Mutating a Nanobody Against a bAvd-like Domain

The nanobody covers a mostly helical face of its target, a bAvd-like domain-containing protein from Bacteria candidate phyla. Exposed hydrophobic side chains lie there among glutamates and serines, and an extended segment near the target's N-terminus borders the site.

Target sequence: MENFHSKDLYSEIPIVRKMLDLYKLFYGYLALFPKKDKYALGSKCEMYIISTLELALAASSSSREEKLIFVKQASTKFDSLKVFLRLANELRILDNKKYLELQKHIQEIGRMLGGWQKTLR

Starting nanobody: QVQLVESGGGLVRTGGSLRLSCAASGSSFGYRFIKWYRQAPGLQREWIATIFRSGDKIYASSVEGRFTGSRENEETVYLYLNNLEPEDTAVYYCEVLDILTLENYWGQGTQVTVSS

In silico complex, binder last:
């Protein structure tokens, strides 16, 4: 039928929008990481943000049963992100102000992932 | 404008294997990930695999263990179909999604027919 660009409903999914907001915020902070940490701890954090976003996008178009699998996997990746962001703060790579700003997004997304998982069980 | 071309379909016997490919015309798969779907005649489109830009892969339970996806280069993603069964007969489609812009693109499909 169509082999072209199409607007999909992905942009209307609240958690996708929140994950993009988190990514953009973190991307700005990542530019300020020391070079050593940017390509180690920083890269890990970025990968977990992207992986969580990808899993949420995959869940949005999946069957109900498979949607739960993706949401659980997204939650696992997101928990890893929390750990590495905490570590970045403890190592003074992210100052407390930046860390707390990220935590606002983290807590909101965590509630969304938790709620999504509940509705699928 | 990005166009996707699926290829590699064909007629195979039960137990056979095929390699499908999804190639983007003139662009790379940087911030994009690939979803594979299939549609048998008269049925709804079924998601079967996602290949993330990270290299991670997730499969629908109906194909897990038999199908394997990979990102082989910046322009091409493969889906290896093994131990094919007649129930796998369908048109196979790829969808490429740019995760930063949320723009998506579909190919026109490639037919896979599995005979007994």
């Amino acid at each position: 039928m169509e082999n072209f660009h199409s607007k999909d409903l992905y942009s209307e999914i609240p958690i996708v929008r929140k994950m993009l907001d988190l990514y953009k915020l973190f991307y700005g902070y990542l530019a300020l990481f020391p070079k050593k940490d940017k390509y180690a701890l920083g890269s890990k954090c970025e990968m977990y943000i992207i992986s969580t976003l990808e899993l949420a996008l995959a869940a949005s178009s999946s069957s109900r049963e498979e949607k739960l699998i993706f949401v659980k996997q997204a939650s696992t990746k997101f928990d890893s992100l929390k750990v590495f962001l905490r570590l970045a703060n403890e190592l003074r790579i992210l100052d407390n102000k930046k860390y707390l700003e990220l935590q606002k997004h983290i807590q909101e997304i965590g509630r969304m992932l938790g709620g999504w998982q509940k509705t699928l069980r | 404008q990005v166009q996707l071309v699926e290829s590699g379909g064909g007629l195979v016997r039960t137990g056979g294997s095929l390699r499908l490919s999804c190639a983007a015309s003139g662009s790379s798969f940087g911030y994009r990930f690939i979803k594979w779907y299939r549609q048998a005649p008269g049925l709804q489109r079924e998601w079967i695999a996602t290949i993330f830009r990270s290299g991670d892969k997730i499969y629908a339970s109906s194909v897990e263990g038999r199908f394997t996806g990979s990102r082989e280069n910046e322009e091409t993603v493969y889906l290896y179909l093994n131990n094919l069964e007649p129930e796998d007969t369908a048109v196979y489609y790829c969808e490429v999604l740019d995760i930063l812009t949320l723009e998506n693109y579909w190919g026109q499909g490639t037919q896979v027919t599995v005979s007994s």

All structures and effects described here are computed predictions, and no binding has been measured. Numbering is sequential along each chain rather than by an antibody scheme. Mutations are always in the nanobody, and each mutant is built on and compared with the template, the best design so far.

Mutant 1. Ile58Leu changes a CDR2 residue resting on target Phe70, and Leu97Tyr a CDR3 residue lying against target Tyr10 and Leu57. The predicted effect on binding is a probable wash, so the template stands. Tyr97 hydrogen-bonds to target Tyr10 and Ser61, but nanobody Lys35 and Tyr37 lose their respective bonds to those residues, suggesting an even trade.

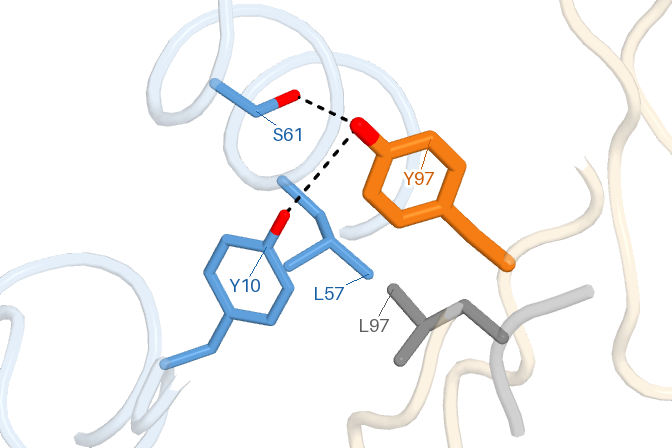
Leu97Tyr is shown with the old side chain in gray, the new in orange, and target Tyr10, Leu57 and Ser61 in blue. Throughout, dashed lines are the polar contacts of just the one model drawn; the text counts only contacts that most of the models share.

Mutant 2. Ile58Lys places a charge at the contact with target Phe70. Engineered into the template, the mutation roughly preserves predicted binding, and it is not adopted. Lysine still meets the ring, probably through the hydrocarbon part of its side chain.

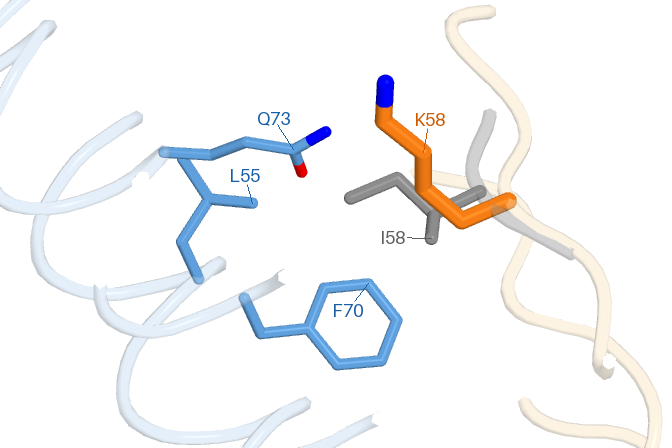
Ile58Lys is shown beside target Leu55, Phe70 and Gln73.

Mutant 3. Phe33Ile in CDR1 and Leu97Pro replace two neighbors of target Leu57, while Asn104Asp alters a CDR3 residue that touches target Tyr10 and pairs with the backbone of Ser6. Judged against the template, the set confers diminished predicted binding and is dropped. No reliable binding geometry emerges, so contacts cannot identify the cause.

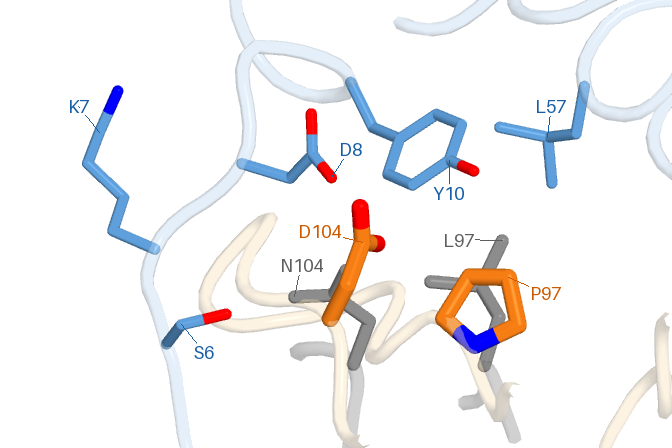
Asn104Asp and Leu97Pro are overlaid on the earlier pose, near target Ser6, Asp8, Tyr10 and Leu57.

Mutant 4. Phe52Glu removes a CDR2 ring from target Glu54 and Leu55, Asp56Tyr changes a residue grazing target Lys77, and Tyr105Trp enlarges the ring against target His5. As a result, predicted affinity is lost, and the template stays. The mutant's placement is uncertain. Repulsion between Glu52 and target Glu54 is plausible, but this mutant cannot separate the three effects.

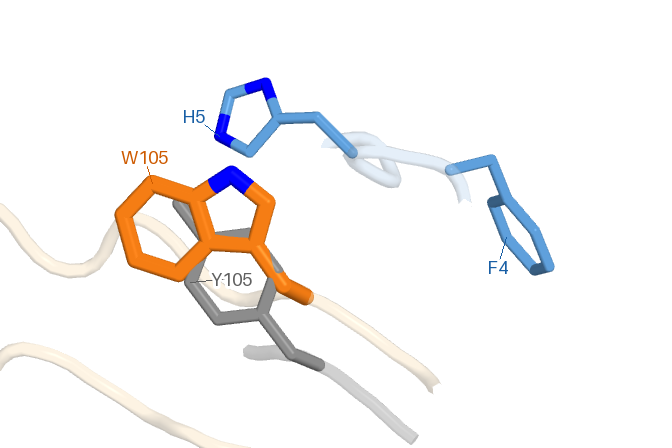
Tyr105Trp is shown with target Phe4 and His5.

Mutant 5. Leu102Ala shortens a CDR3 side chain that contacts target Tyr10, Ser11, Val16 and Leu20. What this does is boost predicted binding greatly, and the mutant becomes the template. Alanine keeps only the Tyr10 and Ser11 contacts, and the nanobody shifts, bringing its Phe33 and Lys35 to target Ala58. The leucine may have been propping the surfaces apart: a residue with many contacts can still be too large for its site.

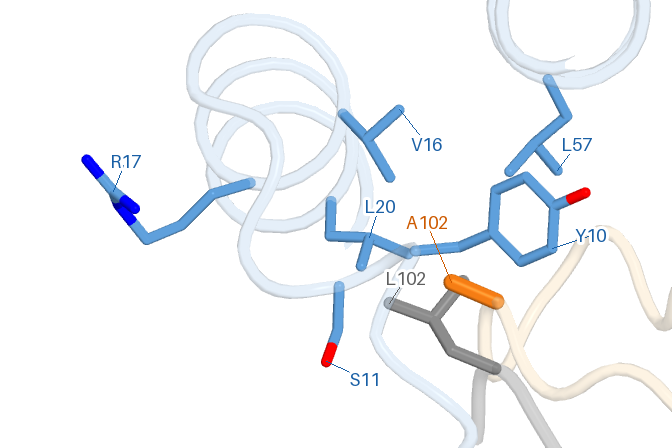
Leu102Ala is shown among target Tyr10, Ser11, Val16 and Leu20.

Mutant 6. Arg53Tyr replaces a CDR2 residue salt-bridged to target Glu54, Leu100Phe a CDR3 residue against target Tyr23 and Ile50, and Asn104Ser one touching target Tyr10. The prediction is a probable improvement, and all three are carried forward. In a shifted pose, Tyr53 lies on target Met47 and Ile50 while keeping its backbone bond to Glu54, which nanobody Ser54 now also engages. Phe100 meets target Leu20, Tyr23 and Leu53, and Ser104 has no stable partner. Better coverage of the hydrophobic helix surfaces may explain the joint gain.

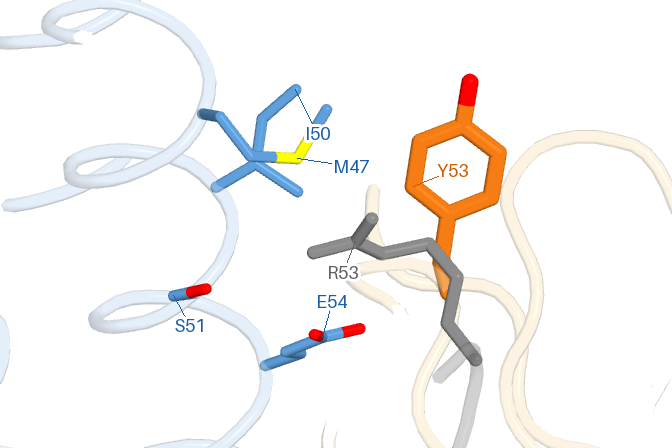
Arg53Tyr is shown with target Met47, Ile50, Ser51 and Glu54.

Mutant 7. Phe33Ser removes the ring covering target Glu54, Leu57 and Ala58. Introduced into the template, it sharply loosens modelled binding and is discarded. Serine only brushes Glu54, and nanobody Lys35, Tyr53 and Phe100 lose contacts too. The ring apparently both buries the helix and helps seat the surrounding loops.

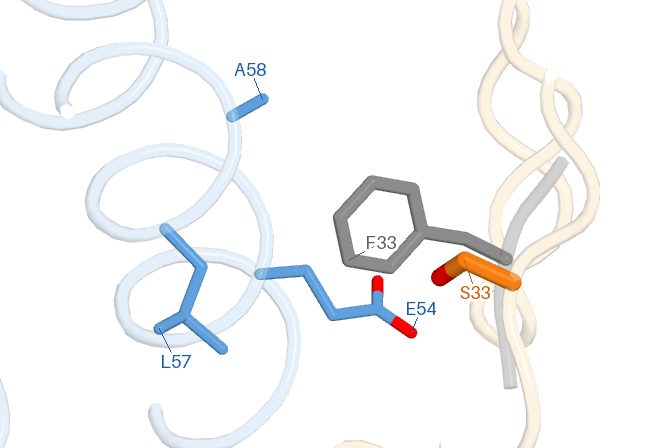
Phe33Ser is shown facing target Glu54, Leu57 and Ala58.

Mutant 8. Thr50Arg changes a CDR2 contact with target Phe70, Ser54Val removes a hydroxyl bonded to target Ser51 and Glu54, and Glu103Lys reverses a charge with no steady partner. Against the template, the combination confers greatly diminished predicted binding and is set aside. The complex cannot be modelled with confidence. Crowding by arginine and loss of the serine's hydrogen bonds are both possible causes.

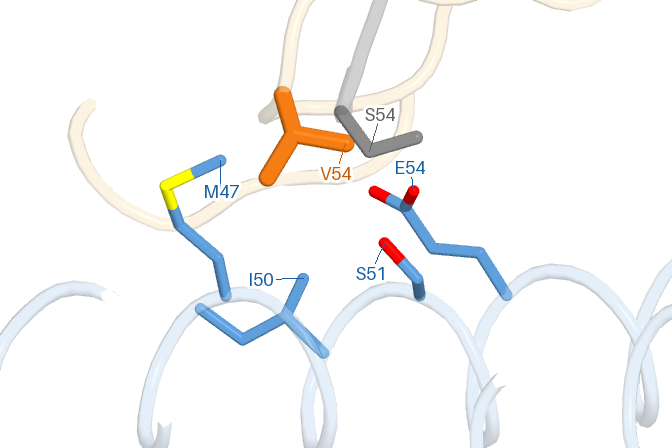
Ser54Val is shown near target Met47, Ile50, Ser51 and Glu54.

Mutant 9. Tyr53Asp exchanges the ring on target Met47 and Ile50 for a short acid. Much predicted affinity is lost as a result, and tyrosine stays. Aspartate merely grazes target Glu54, the pose moves, and nanobody Phe100 leaves target Leu20 and Leu53. Lost hydrophobic cover is a likely cause, perhaps compounded by two neighboring negative charges.

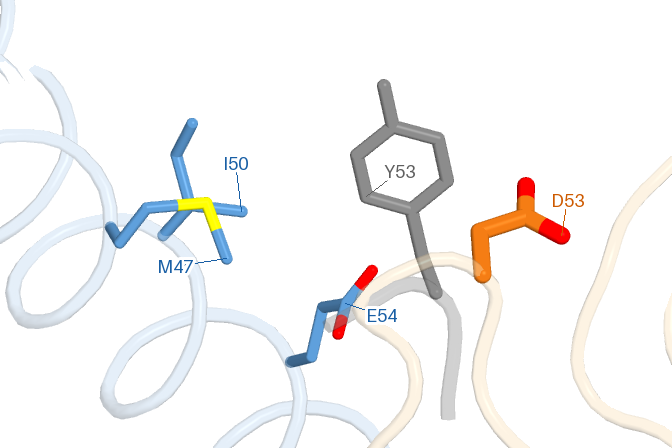
Tyr53Asp is shown with target Met47, Ile50 and Glu54.

Mutant 10. Tyr53Asn replaces the same ring, Ile99Tyr enlarges a CDR3 residue on target Leu53 and Glu54, and Thr101Leu alters one skimming target Tyr10. What they do together is reduce predicted binding steeply, so none is kept. Tyr99 adds target Ile50 and the shifted CDR3 gains backbone bonds, but Asn53 makes little contact and nanobody Ser54 loses its bonds to target Glu54. This fits a need for bulk at position 53, although the other mutations may contribute.

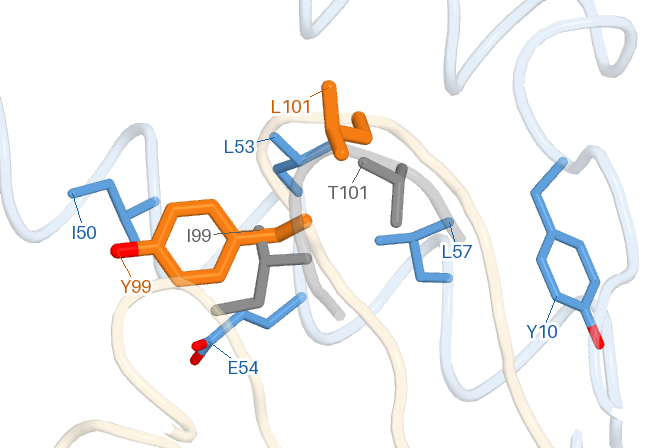
Ile99Tyr and Thr101Leu are shown with target Tyr10, Ile50, Leu53 and Glu54.

Mutant 11. Asp56Tyr now comes alone, at a CDR2 position that in this template forms a salt bridge with target Lys77. The computed verdict is a probable impairment, and aspartate remains. Tyrosine touches and hydrogen-bonds to target Gln73, which seemingly does not repay the lost charge pair.

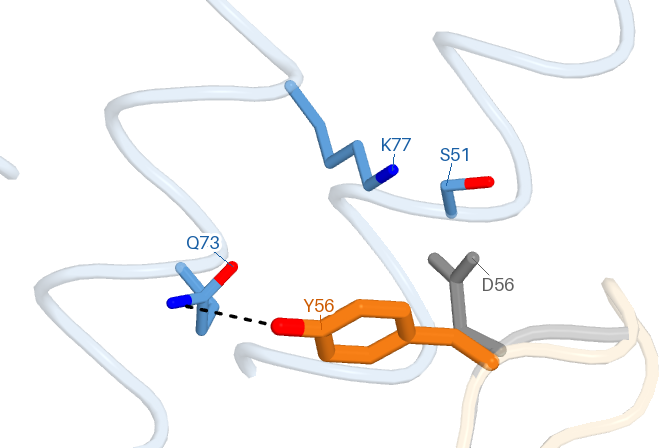
Asp56Tyr is shown beside target Ser51, Gln73 and Lys77.

Mutant 12. Ile34Val trims a CDR1 residue with no lasting target contact, and Leu97Phe enlarges one that now scarcely reaches target Ser61. Built into the template, the pair tightens predicted binding and is retained. Phe97 presses against target Leu57 and Ser61, while Val34 stays out of the interface. The ring may fill space left by the earlier shifts, though an indirect effect of valine cannot be excluded.

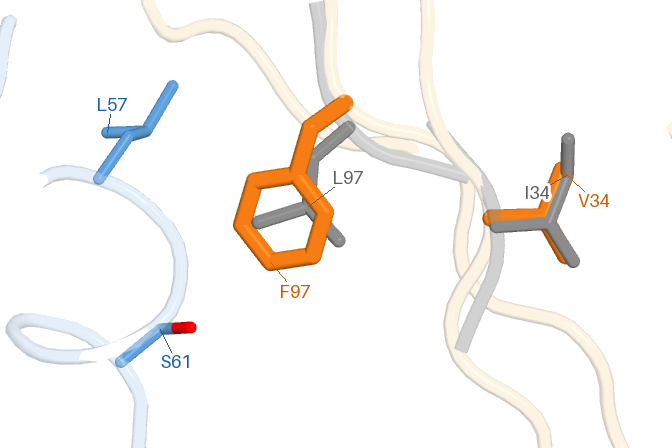
Leu97Phe and Ile34Val are shown with target Leu57 and Ser61.

Mutant 13. Thr50Met lengthens the side chain next to target Phe70. Judged against the template, it confers no clear change in predicted binding and is left behind. Methionine also reaches target Glu54, Leu55 and Ala58, but nanobody Phe52 loses its hold on target Ala58 and Phe70. The two side chains seem to compete for one patch.

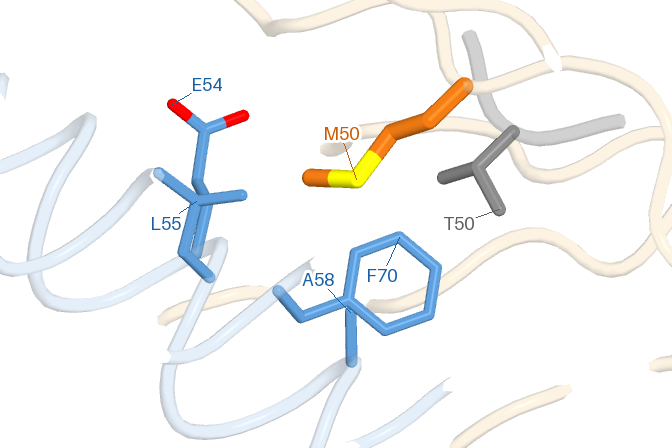
Thr50Met is shown among target Glu54, Leu55, Ala58 and Phe70.

Mutant 14. Asp98Leu removes a CDR3 charge in marginal contact with target Leu57. As a result, predicted affinity is gained, and this becomes the template. Leu98 has no steady target contact, so direct packing does not explain the gain. Nanobody Phe97 now reaches target Tyr10, and nanobody Ile58 target Ile69, hinting at a subtle adjustment of the loops.

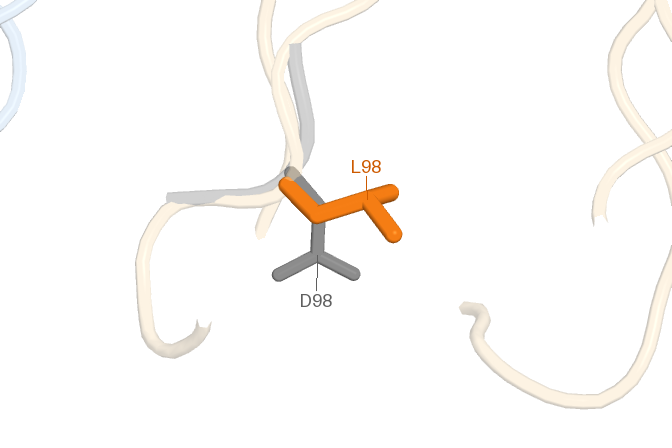
Asp98Leu is shown with no target residue near enough to draw.

Mutant 15. Lys35Tyr replaces an amine bonded to target Ser61, Ser62 and the Ala58 backbone, and Ser54Asn alters a partner of target Glu54. What the pair does is reduce predicted binding severely, leaving the template unchanged. No dependable pose is found. Both sites probably require precise hydrogen-bond geometry, but neither mutation is tested alone.

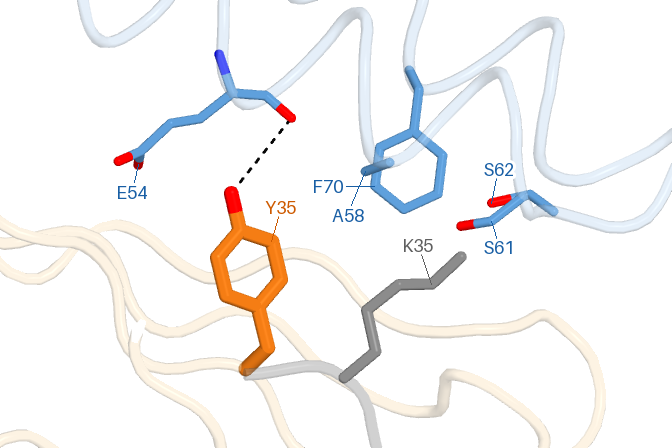
Lys35Tyr is shown near target Ala58, Ser61 and Ser62.

Mutant 16. Tyr31His shrinks a CDR1 ring resting on target Ile50. The prediction is a probable wash, and tyrosine is kept. Histidine hardly reaches Ile50, which suggests that this contact contributes little.

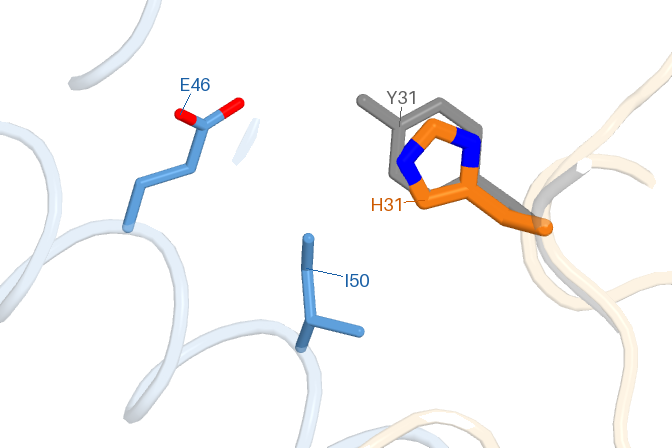
Tyr31His is shown beside target Glu46 and Ile50.

Mutant 17. Phe52Asn removes a ring spanning target Glu54, Leu55, Ala58 and Phe70, Ile58His changes a contact with target Ile69, Phe70 and Gln73, and Ser104Gln alters a residue paired by its backbone with target Asp8. Engineered into the template, they greatly loosen predicted binding and are rejected. The binding geometry is unresolved, but placing polar groups over the hydrophobic Phe70 patch is a plausible cause.

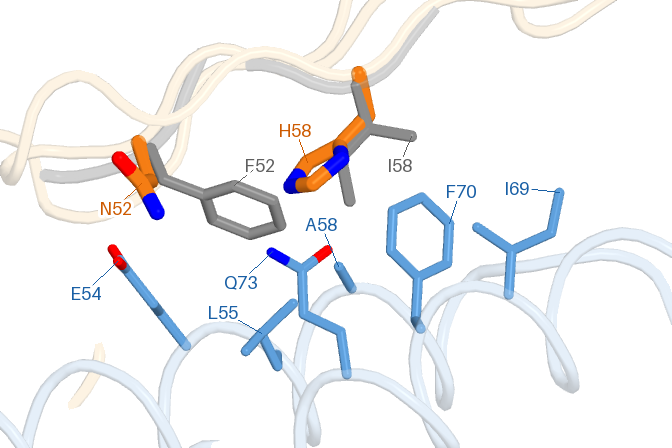
Phe52Asn and Ile58His are overlaid on the earlier pose, near target Leu55, Ala58, Ile69 and Phe70.

The best design overall is mutant 14, which carries Ile34Val, Arg53Tyr, Leu97Phe, Asp98Leu, Leu100Phe, Leu102Ala and Asn104Ser. It is predicted to bind far better than the starting nanobody, with a confidently modelled interface.

Final sequence: QVQLVESGGGLVRTGGSLRLSCAASGSSFGYRFVKWYRQAPGLQREWIATIFYSGDKIYASSVEGRFTGSRENEETVYLYLNNLEPEDTAVYYCEVFLIFTAESYWGQGTQVTVSS

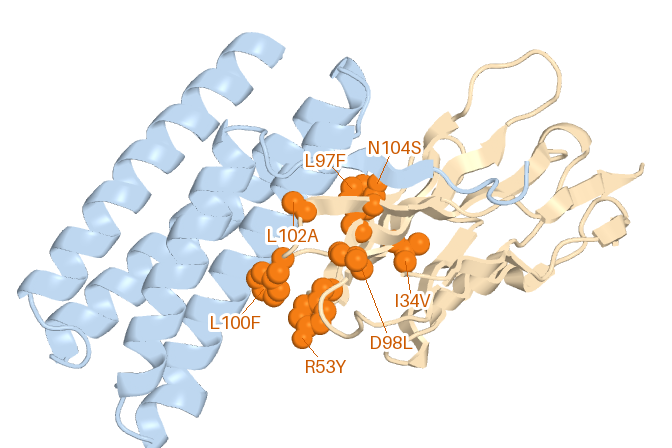
The final complex is shown with the target in pale blue, the nanobody in pale orange, and side chains that differ from the start as orange spheres.

The predictions favor a binder that covers this target's helices with aromatic side chains. The clearest cases are nanobody Phe33, over target Leu57 and Ala58, and nanobody Tyr53, over target Met47 and Ile50. Nanobody Phe52, Phe97 and Phe100 extend that cover, although their support comes from combined mutations. Polar anchors accompany the rings: nanobody Asp56 pairs with target Lys77, Ser54 with target Glu54, and Lys35 with target Ser61 and Ser62.

In CDR3, the predictions prefer a small residue at 102 and leucine over aspartate at 98. In the final model, the backbone of nanobody residues 102, 104 and 106 pairs with that of target Tyr10, Asp8 and Ser6. Nanobody positions 31, 50 and 58 tolerate some variation. The changes to avoid are small polar residues at 33 or 53, loss of the acid at 56, and renewed bulk at 102, along with, less certainly, polar replacements at 52 and disruption of the hydrogen bonds at 35 and 54.